# Minibinder mutations against a Slackia DUF3343 domain-containing protein

Target sequence: MTEDNFDISPFGDVRFVVTFPNTTSAMAFAAACEQNGVAGRLVPIPQSMHAGCGQAWSAPLSARAALQAVLAKPEVNYNECTIFEF

Starting binder: SELREIFRLAGLQISGRASPEARELLLKLLIRYIKEDRNKEIIKFLIDIVEEAAGEKIPPEVRRAIEEWKKRQAQ

Here is the predicted structure of the unmutated complex.
Amino acid sequence: MTEDNFDISPFGDVRFVVTFPNTTSAMAFAAACEQNGVAGRLVPIPQSMHAGCGQAWSAPLSARAALQAVLAKPEVNYNECTIFEF
Amino acid sequence: SELREIFRLAGLQISGRASPEARELLLKLLIRYIKEDRNKEIIKFLIDIVEEAAGEKIPPEVRRAIEEWKKRQAQ
């Protein structure tokens, strides 16, 4: 945020959503996020998305840098990170 | 839809999993939105994503377009 004073909520309720192939991967990812102070939580996967696990990690856009650090870890296992409007 | 594709490409960029082709498509969409001066919120969002991936090179023509767009917003 370079103090450009632009309204940063142009899309309503928009968050990062990370999906997983299975529950074990989702739980491990959530633990990594908690250990690293990443805002967010596991939520039911949005109905319009498909994944192997019915849970996804939802994080506010403000958590981008912390989330990216966890996503870059070689030991985490996830399908994809996308942005979703709730 | 195009918005959903933009969000998908942005997510790939943020996670570091964007192929060179996906990165190129995201940049082309940004340039198109800047030129058409459509949804200002989408343009701002894409610029934030592109600039926050500072470890990745931004082609000079894209950087110039971003800077020009920002100047227009500041007036």

All structures and changes in binding described here are computed predictions, and none is a measurement.

## 1. F7I

Compared with the starting binder, F7I comes out worse in predicted binding. Binder F7, in helix 1, rests against target F11 and I83, whereas the isoleucine variant cannot be placed reliably on the target. This hydrophobic patch may need the reach and flat face of the ring.

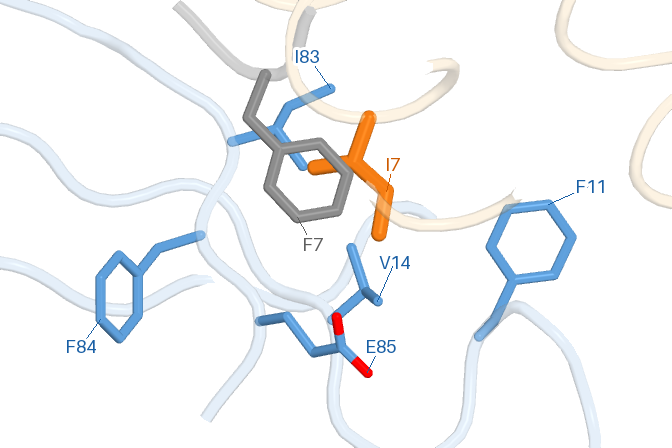
F7I near target F11, V14 and I83, with the old side chain gray, the new one orange and target residues blue. Only one of the repeated predictions is pictured each time, with dashes for its possible hydrogen bonds; the description keeps to bonds found in a majority of the models.

## 2. R8P

According to the prediction, the R8P variant binds the target worse than the running best, still the starting binder. Binder R8 only grazes target T82, yet proline leaves the binding mode uncertain. Proline lacks a backbone NH and probably distorts helix 1 beside binder F7.

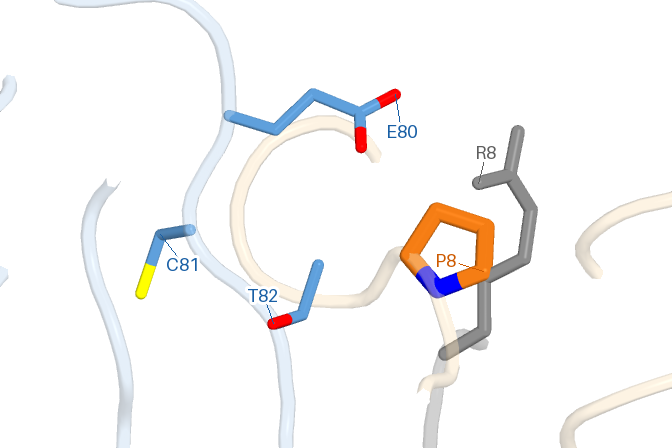
R8P near target E80, C81 and T82.

## 3. L3R

When L3R is introduced, the modelled complex is tighter. Binder L3, early in helix 1, has no consistent contact with the target. Arginine forms a salt bridge with target E85 and hydrogen-bonds to the backbone of target S9 and P10. Its length and positive charge appear to suit this acidic edge of the site. L3R is carried forward.

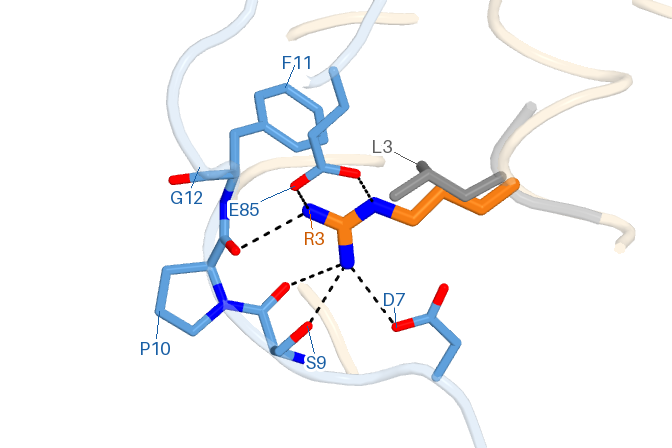
L3R near target S9, P10 and E85, with the old binder laid onto the new pose.

## 4. I14L

Against the running best, I14L is much worse in predicted binding, and it is dropped. Binder I14, in helix 1, lies against target F16, R64 and Q68, with a backbone hydrogen bond to Q68. With leucine, no dependable complex emerges. Both residues are hydrophobic and equal in size, so the different branching may fit poorly in this particular binder.

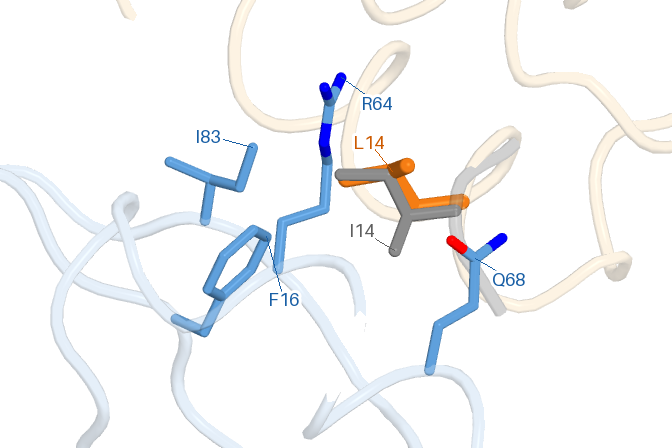
I14L near target F16, R64 and Q68.

## 5. D48P

The prediction has the D48P variant binding about as well as the running best, and it is not kept. Aspartate and proline alike only brush target R64 from binder helix 3. Elsewhere, binder I14 gains contact with target L71 and C81, and binder I49 with target R64, without a net benefit.

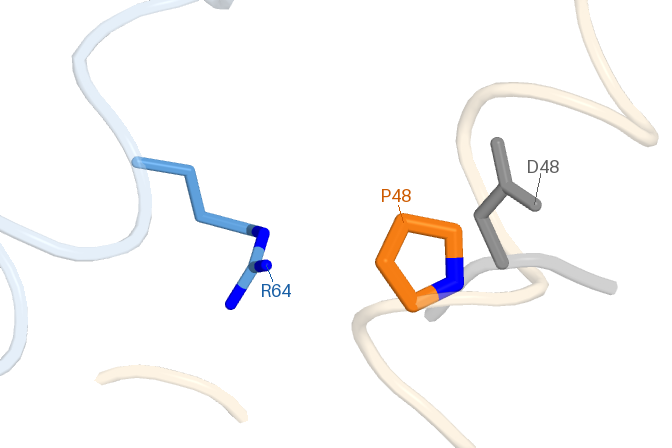
D48P near target R64.

## 6. F45V

With F45V, the computed complex is much tighter. Binder F45, in helix 3, contacts target F11, L61 and I83. The smaller valine meets target F16, L61 and R64, and the binder shifts position.

Binder A10 now reaches target I83, and binder I14 reaches target L71 and C81. Binder R3 and E41 lose their contacts with target P10, and binder I14 loses its hydrogen bond to target Q68. The bulky ring may have kept the binder from settling against the hydrophobic surface. F45V joins L3R in the running best.

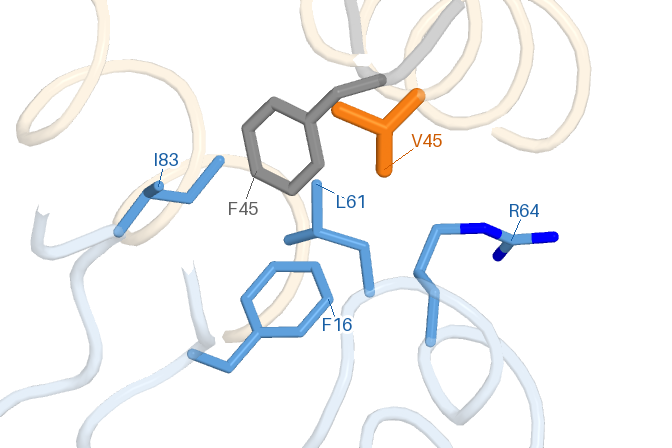
F45V near target F16, L61, R64 and I83, with the old binder laid onto the new pose.

## 7. R8T

R8T is roughly equivalent to the running best in predicted binding and is not adopted. Threonine, like arginine, only skims target T82, while binder R32 picks up a contact with target F6. The arginine seems dispensable, which supports a backbone explanation for the proline result.

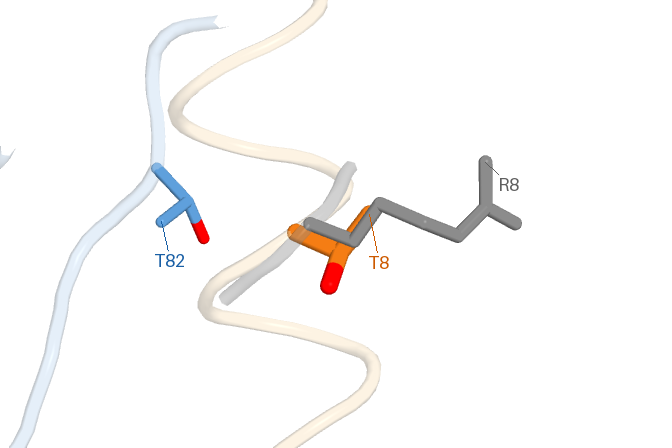
R8T near target T82.

## 8. F7I

According to the prediction, F7I now binds far worse than the running best. In this background, binder F7 sits against target V14 and I83 and makes a backbone hydrogen bond with target T82. Isoleucine again leaves the pose unresolved, suggesting that hydrophobicity alone cannot replace the ring.

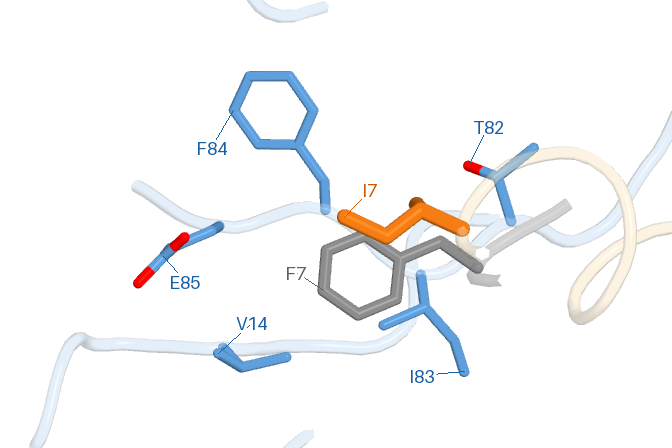
F7I near target V14, T82 and I83.

## 9. A10L

When A10L is introduced, the modelled complex is much weaker. Both side chains touch target I83 from binder helix 1. With leucine, however, binder I42 loses target V14 and binder V45 loses target F16. The added bulk probably props helix 3 away from the target, so alanine stays.

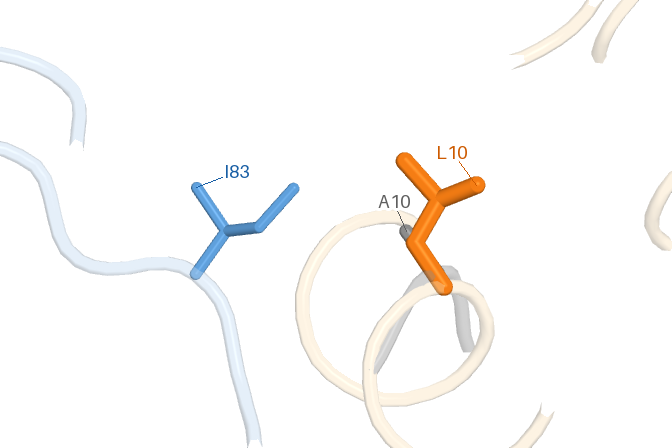
A10L near target I83.

## 10. I14Q

I14Q is about level with the running best in predicted binding and is not retained. Glutamine keeps the contacts with target F16, R64 and Q68 and hydrogen-bonds to the side chain and backbone of R64, but gives up target L71 and C81. Binder D48 gains target R64 and binder I49 gains target F16, while binder A10 loses target I83. Polar gains may offset the lost hydrophobic contact.

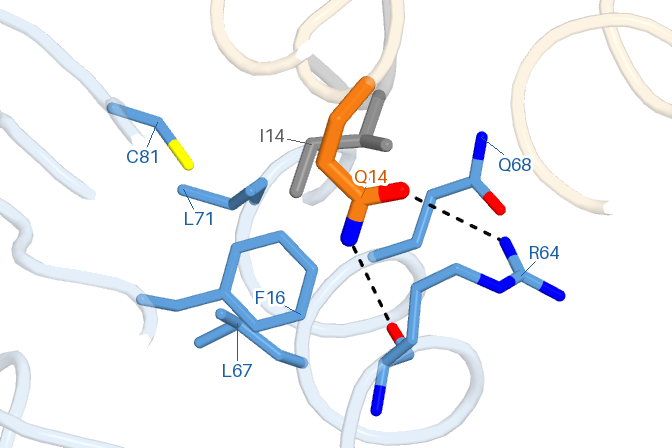
I14Q near target F16, R64, Q68, L71 and C81.

## 11. R38Y

The R38Y variant is predicted to bind much like the running best, and it is set aside. Binder R38, in a loop, lightly touches target P10 and F11, whereas tyrosine lies against target F6, I8 and F11. Binder E2, R32 and Y33 also gain target F6, and binder A10 loses target I83. More contact with this target loop does not by itself improve the prediction.

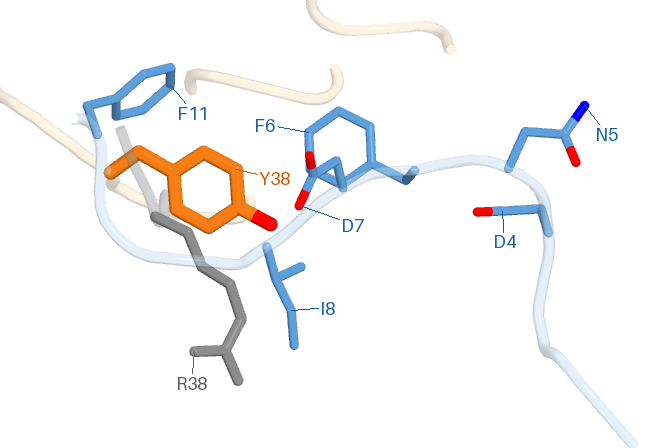
R38Y near target F6, I8 and F11.

## 12. I49T

With I49T, the computed complex is weaker, so isoleucine stays. Binder I49, in helix 3, leans on target R64, which the smaller, polar threonine hardly reaches. Binder D48 gains contact with that arginine, but binder A10 loses target I83 and binder I14 loses target L71 and C81. Isoleucine probably covers the aliphatic stretch of R64 and helps seat the binder.

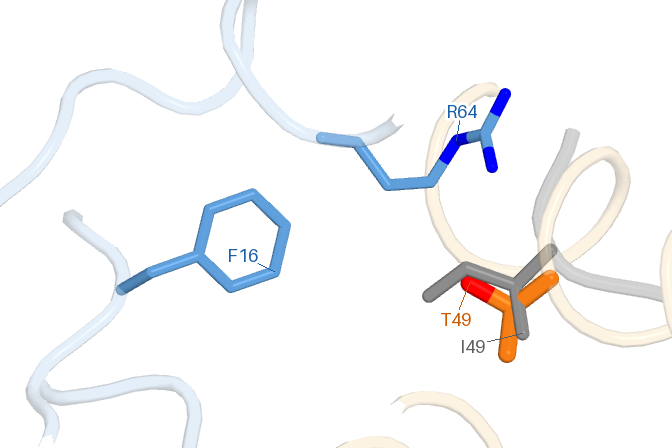
I49T near target F16 and R64.

## 13. S15A

S15A matches the running best in predicted binding and is not carried forward. At this position in binder helix 1, serine and alanine both rest against target Y78. The hydroxyl therefore seems to add little.

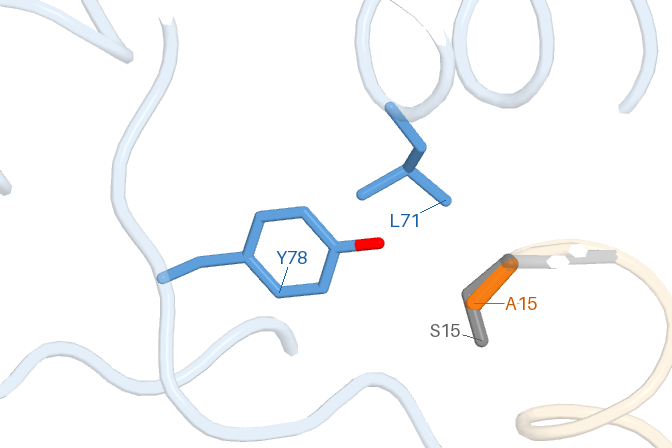
S15A near target L71 and Y78.

## 14. I14L

According to the prediction, I14L now binds better than the running best, and it is kept. Leucine retains target F16, R64, Q68 and L71, gives up C81 and restores the backbone hydrogen bond to Q68. Binder R32 gains target F6, binder D48 gains target R64, and binder R38 hydrogen-bonds to the backbone of target I8. Binder A10 loses target I83, and the salt bridge between binder E52 and target R64 disappears.

The only sequence difference from variant 4, where the same mutation does badly, is F45V. The shifted pose plausibly makes room for leucine's shape.

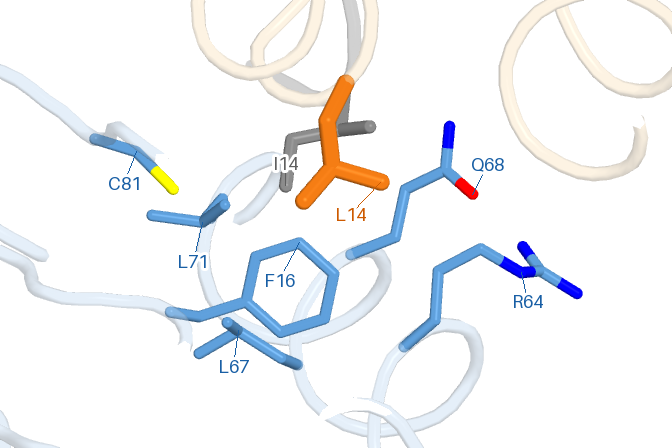
I14L near target F16, R64, Q68, L71 and C81.

## 15. F7S

When F7S is introduced, the modelled complex is far weaker, and the mutation is discarded. Binder F7 covers target F11, V14 and I83, with backbone hydrogen bonds to T82 and I83. Serine touches I83 and hydrogen-bonds to its backbone but loses the rest. Binder R3 also loses its salt bridge with target D7 and its hydrogen bonds to target S9. The ring seems both to fill the patch and to position the start of helix 1.

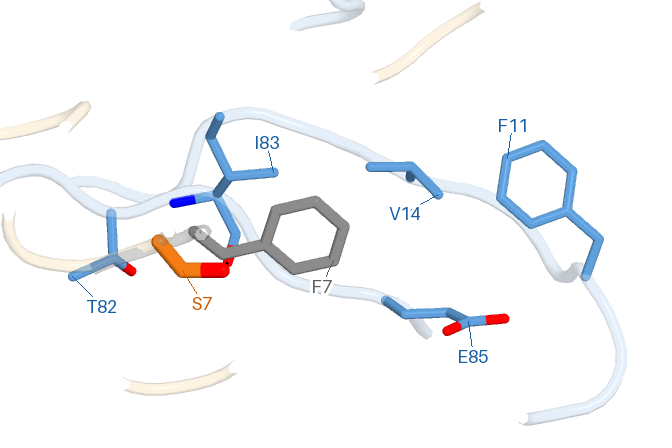
F7S near target F11, V14, T82 and I83.

## 16. E5A

E5A is about equal to the running best in predicted binding and is not adopted. Neither glutamate nor alanine makes lasting contact with the target from binder helix 1. Binder R38 loses its hydrogen bond to the backbone of target I8, at no evident cost.

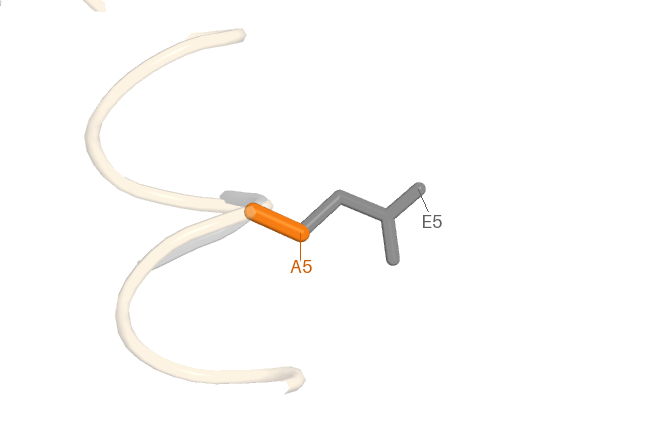
Close-up of E5A, with no target residue near enough to be drawn.

## What the predictions favor

The best design overall is variant 14, carrying L3R, I14L and F45V. Its interface is modelled with confidence, and it is predicted to bind far better than the starting binder.

Final binder: SERREIFRLAGLQLSGRASPEARELLLKLLIRYIKEDRNKEIIKVLIDIVEEAAGEKIPPEVRRAIEEWKKRQAQ

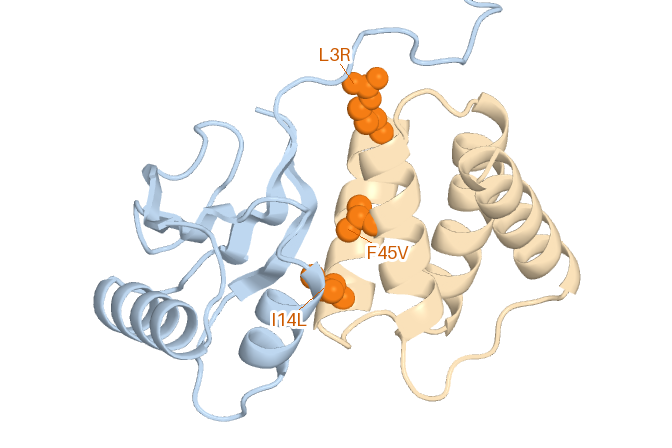
The final complex, with the target pale blue, the binder pale orange and side chains that differ from the start as orange spheres.

The predictions favor a closely fitted hydrophobic center with polar contacts at its edge. In helix 1, binder position 7 wants phenylalanine against target F11, V14 and I83, and position 3 wants a long, positive side chain for target D7, S9 and E85. Position 14 faces target F16, R64, Q68 and L71, where leucine is preferred only once position 45 is valine.

In helix 3, the predictions favor a small hydrophobic residue at binder position 45, against target F16, L61 and R64, and a larger one at position 49, against F16 and R64. Binder R17 also hydrogen-bonds to target Y78 and N79, though its importance is untested. Binder positions 5, 15, 38 and 48 tolerate the mutations tried.

The changes to avoid in the binder are loss of the ring at 7, proline at 8, added bulk at 10, a return to phenylalanine at 45 and a small polar side chain at 49.